User: The target is the transcriptional activator HlyU from Maritalea.

Target sequence: MSFFKKLFGGGDKAESGPKILGETTVEGLRIVAIEMRAGQEYQLCGRIERTHENGDMDAVQFIRADKLTSADMAEKATLAKGEQIIRERGKTLFDGGENV

Starting minibinder: SESEFLENILGFLEFYAENHPEAKEVVEKLKGLSSAKEWVEVIKEAVEKFENESTKEMFNSIVEILESMIASQ

Predicted structure:
Amino acid sequence: MSFFKKLFGGGDKAESGPKILGETTVEGLRIVAIEMRAGQEYQLCGRIERTHENGDMDAVQFIRADKLTSADMAEKATLAKGEQIIRERGKTLFDGGENV
Amino acid sequence: SESEFLENILGFLEFYAENHPEAKEVVEKLKGLSSAKEWVEVIKEAVEKFENESTKEMFNSIVEILESMIASQ
Repeated sequence: MSFFKKLFGGGDKAESGPKILGETTVEGLRIVAIEMRAGQEYQLCGRIERTHENGDMDAVQFIRADKLTSADMAEKATLAKGEQIIRERGKTLFDGGENV
Repeated sequence: SESEFLENILGFLEFYAENHPEAKEVVEKLKGLSSAKEWVEVIKEAVEKFENESTKEMFNSIVEILESMIASQ
């Protein structure tokens, strides 16, 4: 099995997820700050998850060009952006599966 | 490193493309490329063809990220 397949392809479900800087819950939705390094800085990068009672999960991802100089700042900025997205999109956040 | 960063972005984009079909073609093209400059050229061309505004916004954010990395080299 090739290293490339594990890193970019069908292996990511089974191997390891992205490194997580932190998480929070807002209005029952989980916001996850994802580590996305750019040299010595961090991109604003995250995910918003909704878990249904039956265990099914919806997720949307977001990334922005903003760069933060530390992991702590990246976590805080990403969680704040996720909360902003939840407030702006509200009930439509997961309806399209395309727009965040 | 540039290569490591592009690998991370590719993983992000592969997950994105699972839910955004018009992105699938460009993500497949990016898999064959090894430089940020090549990525920028391919993405800019693909963005002109996207119909979904949120897809355009997401890939334009990727371009900004890559251009910033290129400028810092």

Reply: All structures and outcomes here are computed predictions, untested by experiment.

User: Should Y16H be avoided?

Reply: No, it greatly boosts predicted binding and becomes the parent sequence. With Tyr16 in its first helix, the binder cannot be placed reliably on the target. His16 only grazes target Val60 and Gln61, so its contacts don't explain such a large gain.

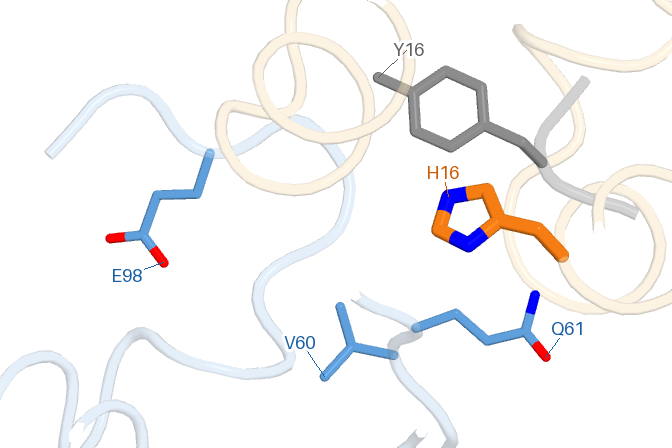
Y16H near target Val60, Gln61 and Glu98, with the old side chain gray, the new one orange and target residues blue. Dashes in these pictures mark polar contacts in a single prediction; a bond that most other predictions lack is treated as absent in the text.

User: Is F5Y/N19T expected to enhance or reduce affinity?

Reply: It is expected to enhance it, and both first-helix mutations carry forward. Binder Phe5 rests against target Met36, Ala38 and Gln43; tyrosine, with its added hydroxyl, keeps Ala38 and hydrogen-bonds to Gln43. At binder position 19, threonine replaces glancing contacts with a hydrogen bond to the backbone of target Ala59. Either bond may help, but their contributions can't be separated.

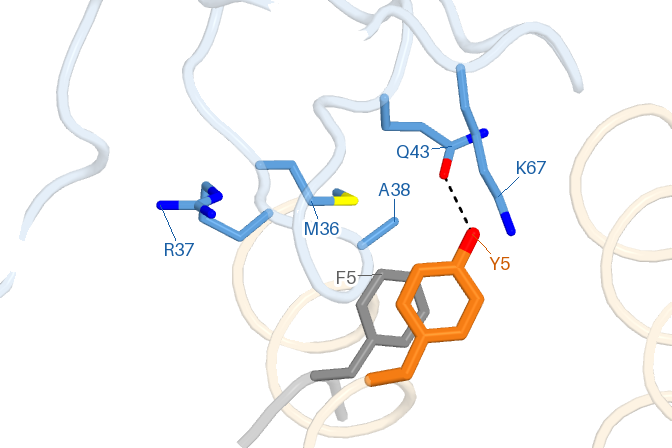
F5Y beside target Met36, Ala38 and Gln43.

User: Rate F12L/S54H as a modification to binding.

Reply: Very harmful, the predictions say. Binder Phe12, in the first helix, lies against target Ile34, Met36, Cys45, Gln61 and Ile63; leucine retains only the last two. In the binder's fourth helix, His54 trades serine's hydrogen bonds to target Arg89 and Leu93 for one to the Gln61 backbone. The binder shifts, and either mutation could be responsible.

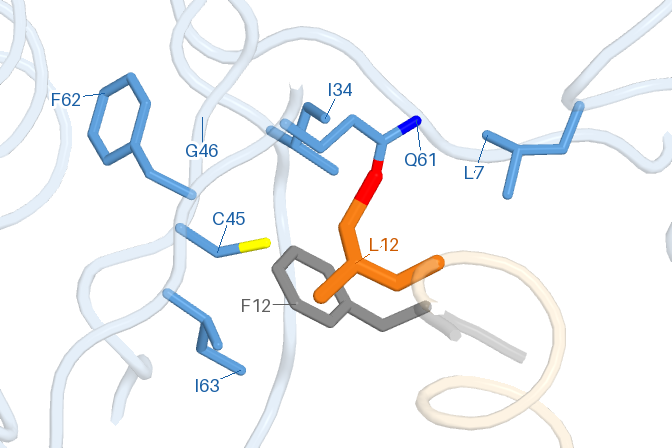
F12L among target Ile34, Cys45, Gln61 and Ile63.

User: I'm worried F12M might wreck binding. Should I be?

Reply: Yes, binding is predicted to worsen sharply. Methionine keeps the backbone hydrogen bond to target Gln61 and still meets Met36, Cys45 and Ile63, but loses the packing against Ile34 and Gln61. A flexible chain probably covers this largely nonpolar patch less well than a broad ring.

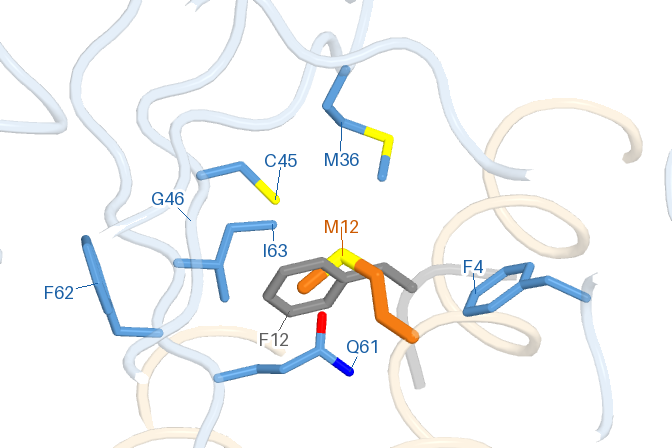
F12M among target Met36, Cys45, Gln61 and Ile63.

User: Does F12L alone improve recognition of the target?

Reply: No, predicted recognition is far worse. Leucine holds on to target Met36, Cys45 and Gln61 but misses Ile34 and Ile63. Each replacement of binder Phe12 loses target Ile34, suggesting that the ring's reach and shape matter beyond simple hydrophobicity.

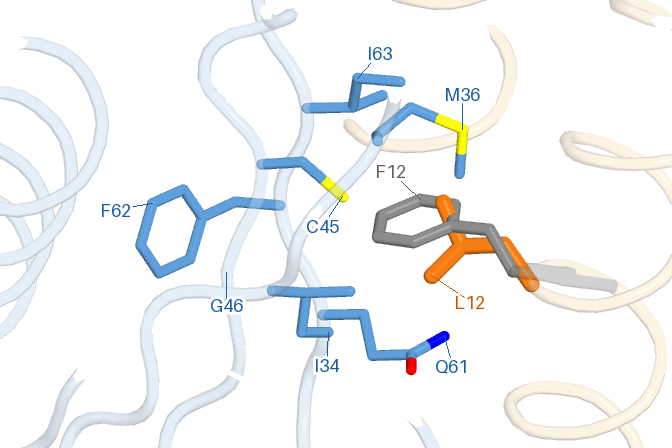
F12L with target Ile34, Met36, Cys45 and Ile63.

User: Is the H20W/M58W variant better, worse or the same as the parent sequence?

Reply: Much worse, as modelled. Binder His20, in a loop, hydrogen-bonds to the backbone of target Ala59 and touches Val60; tryptophan turns to target Asn99 instead. At position 58 in the binder's fourth helix, the contact moves from target Gln61 to Ile63. The binder repositions, and its Phe12 loses target Ile34 and Ile63. Added bulk at either site may be the cause.

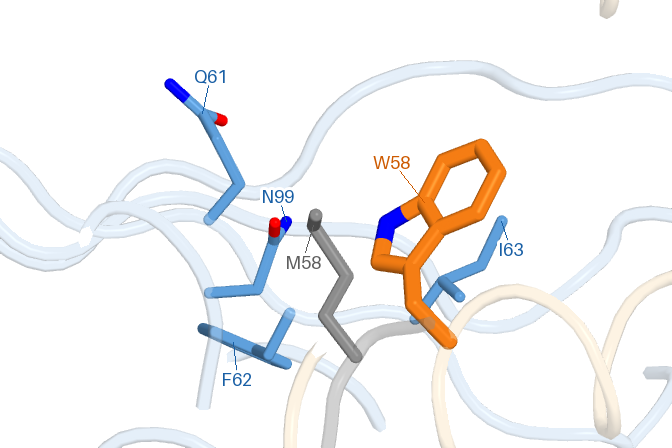
M58W near target Gln61, Phe62, Ile63 and Asn99.

User: Should M58Q be avoided?

Reply: Yes, predicted binding drops steeply. Binder Met58 rests against target Gln61, whereas the glutamine variant has no reliable placement at all. The two side chains are similar in length, so a polar amide is probably ill-suited to this packing role.

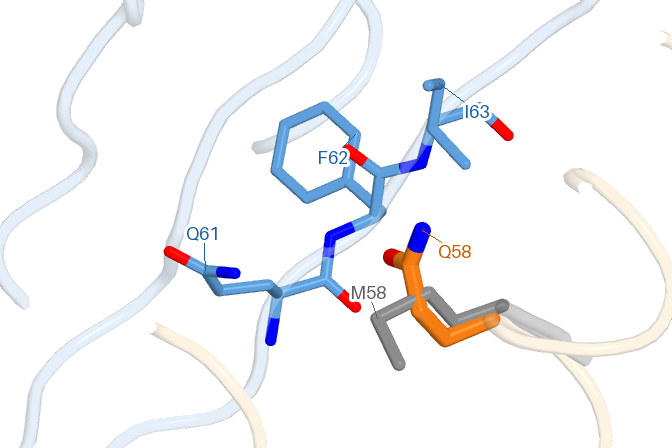
M58Q laid onto the parent's pose, with target Gln61, Phe62 and Ile63.

User: Would you expect E57D/I65N to raise or lower affinity?

Reply: It is expected to lower it greatly. Both sites are in the binder's fourth helix. Its Glu57 forms salt bridges with target Arg64 and Arg89, while aspartate, equally charged but shorter, makes no lasting contact. Binder Ile65 lies against target Ile63, Arg64 and Ala65, while asparagine goes to Gln43 and Lys67 in a shifted pose. Lost reach and lost nonpolar packing may both contribute.

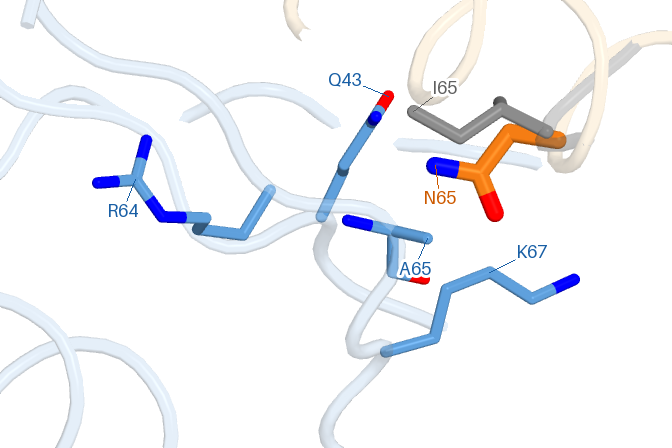
I65N with the old binder laid onto the new pose, near target Gln43, Arg64, Ala65 and Lys67.

User: How would you rate E53D?

Reply: Most likely neutral for predicted binding, so the parent sequence stays. Binder Glu53, in the fourth helix, only brushes target Arg89 and Asp95, and aspartate brushes just Arg89. Neighboring binder Asn52 stops packing against target Asp95, at no evident cost. Length seems to matter little at so peripheral a position.

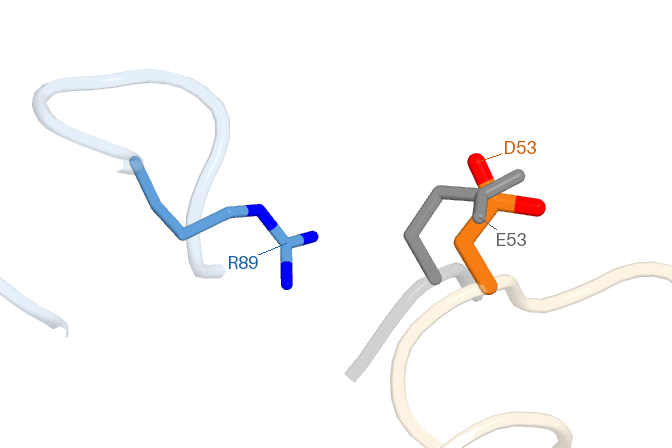
E53D beside target Arg89.

User: Should I worry that S54N might wreck binding?

Reply: No, it is predicted to enhance binding, and it joins the parent sequence. Binder Ser54 touches target Val60 and hydrogen-bonds to Arg89 and the Leu93 backbone. Asparagine instead bonds to the backbone of target Gln61 while resting against Leu93, a span its longer amide side chain may suit. Binder Thr19, His20 and Pro21 also gain contacts along target Gly97 and Glu98, though some others lapse, so the benefit may be partly indirect. Histidine reaches the same Gln61 backbone, but the accompanying F12L obscures its effect.

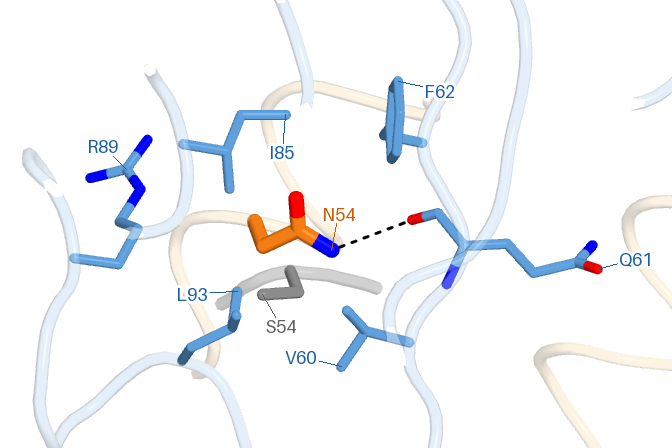
S54N among target Val60, Gln61, Arg89 and Leu93.

User: Does E57N confer improved recognition?

Reply: No, modelled recognition worsens. Binder Glu57 pairs with target Arg64 and Arg89, whereas the shorter, neutral asparagine merely skims Arg89, and the binder moves. Together with aspartate's lost contacts, this suggests that the arginines call for both charge and reach.

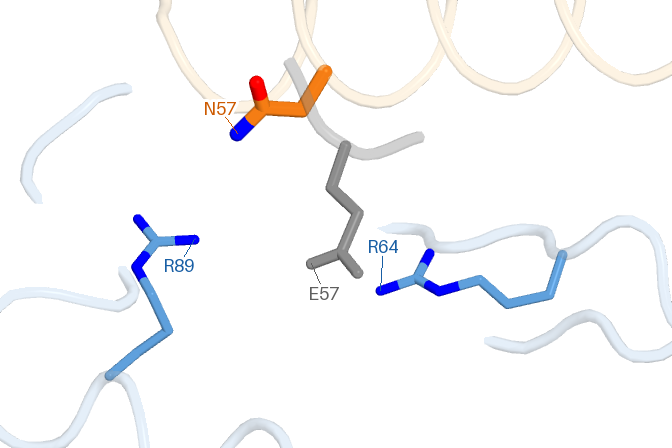
E57N with target Arg64 and Arg89.

User: Is E57N/I65V better, worse or the same as the parent sequence?

Reply: Far worse, by prediction. The salt bridges to target Arg64 and Arg89 vanish again. Binder Val65 keeps isoleucine's contacts with target Ile63 and Ala65 and adds Arg64, but the pose changes and the first helix loses packing against target Ile34, Met36 and Arg47. The drop exceeds that of E57N alone, which points to an added cost from valine.

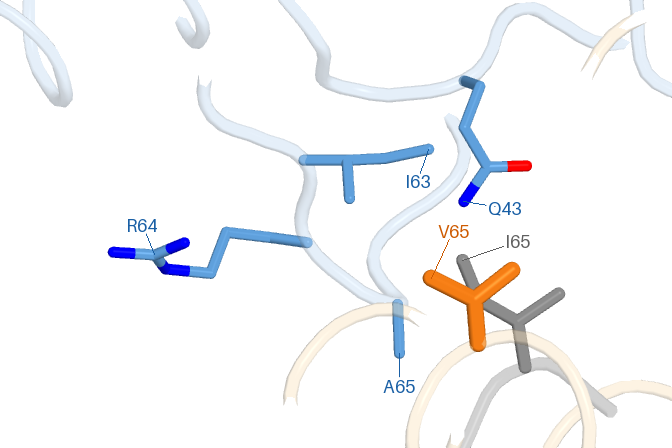
I65V near target Ile63, Arg64 and Ala65.

User: Should I65V on its own be avoided?

Reply: Yes, computed binding falls heavily. Valine, one carbon smaller, keeps target Ile63 but loses Ala65. The binder shifts, and its His16 and Thr19 lose their hydrogen bonds to the target backbone. Since valine does reach Ala65 in the double variant, that contact can't be the whole explanation; isoleucine may help seat the entire binder.

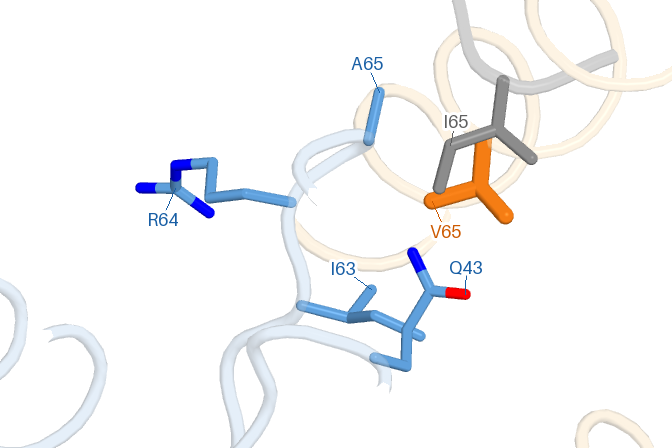
I65V with target Gln43, Ile63, Arg64 and Ala65.

User: Is E57N/M58L expected to be affinity-enhancing or affinity-reducing?

Reply: Expected to be reducing. Binder Asn57 finds no stable partner to replace the salt bridges. Binder Met58 spans target Gln61, Phe62 and Ile63 in this parent, but leucine meets only Gln61 as the pose shifts. E57N is already unfavorable, so this pair doesn't reveal leucine's share.

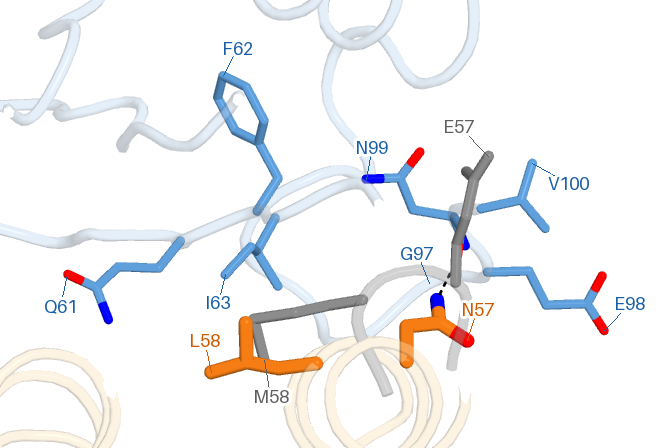
M58L and E57N near target Gln61, Phe62, Ile63 and Gly97 through Val100.

User: Rate E57N/S68D for binding.

Reply: Very harmful, most likely, going by the predictions. Binder position 57 leaves the target's arginines for Asn99. Farther along the fourth helix, binder Ser68 has no persistent contact, and aspartate hardly reaches target Ala65. The binder moves and loses first-helix packing, but the aspartate's own contacts don't explain why this fares worse than E57N alone.

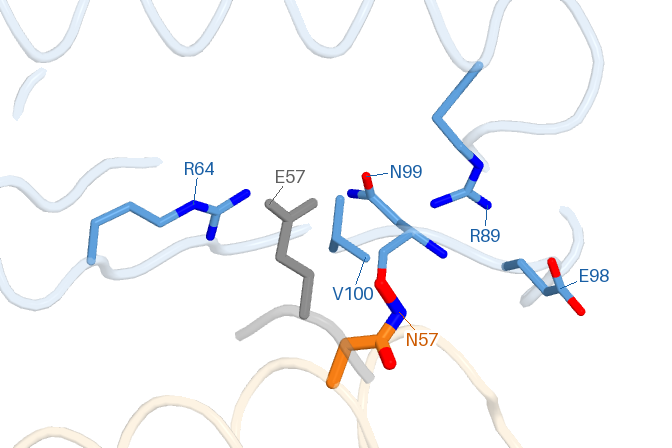
E57N with target Arg64, Arg89 and Asn99.

User: I'm worried about M58L by itself. Should I be?

Reply: Yes, binding is predicted to weaken. Leucine keeps target Gln61 and Phe62 but loses Ile63, and in the altered pose binder His16 and Thr19 give up their bonds to the target backbone. Given the glutamine and tryptophan variants too, methionine's slim, unbranched, nonpolar chain seems the best fit among those tried.

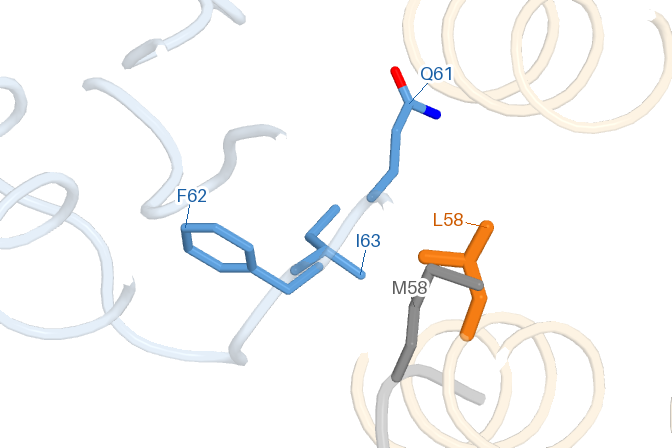
M58L beside target Gln61, Phe62 and Ile63.

User: Which design is best overall?

Reply: The one carrying F5Y/Y16H/N19T/S54N. It is predicted to bind far better than the start, with a confidently modelled interface.

Final sequence: SESEYLENILGFLEFHAETHPEAKEVVEKLKGLSSAKEWVEVIKEAVEKFENENTKEMFNSIVEILESMIASQ

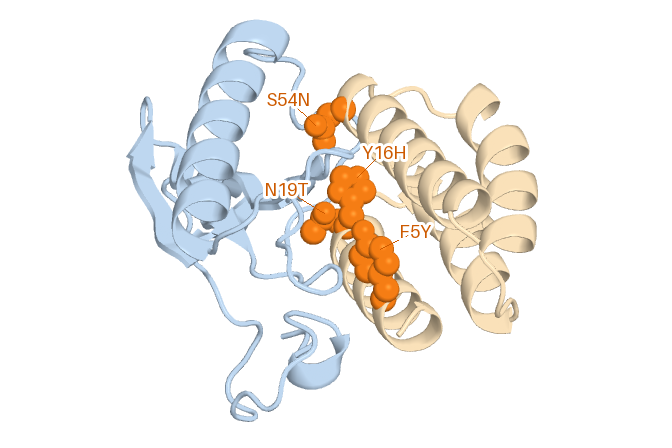
The whole final complex, with the target pale blue, the binder pale orange and side chains that differ from the start as orange spheres.

User: What does this target want from a binder?

Reply: The predictions favor two helices gripping the target strand from Ala59 to Ile63. The nonpolar center is aromatic binder Phe12, reaching across to target Ile34, Met36 and Cys45, supported by binder Met58 along the strand and Ile65 against target Ile63 and Ala65.

Around that center, they favor polar residues that hydrogen-bond to the target backbone: binder His16 and Asn54 to target Gln61, and binder Thr19 to target Ala59. Binder Tyr5 adds a bond to target Gln43, though its benefit is only seen together with Thr19. Binder position 57 does best with a long acidic side chain bridging target Arg64 and Arg89.

The predictions tolerate aspartate at binder position 53. They disfavor aliphatic replacements for the ring at 12, a short neutral residue at 57, polar or branched replacements at 58, and even a small trim at 65.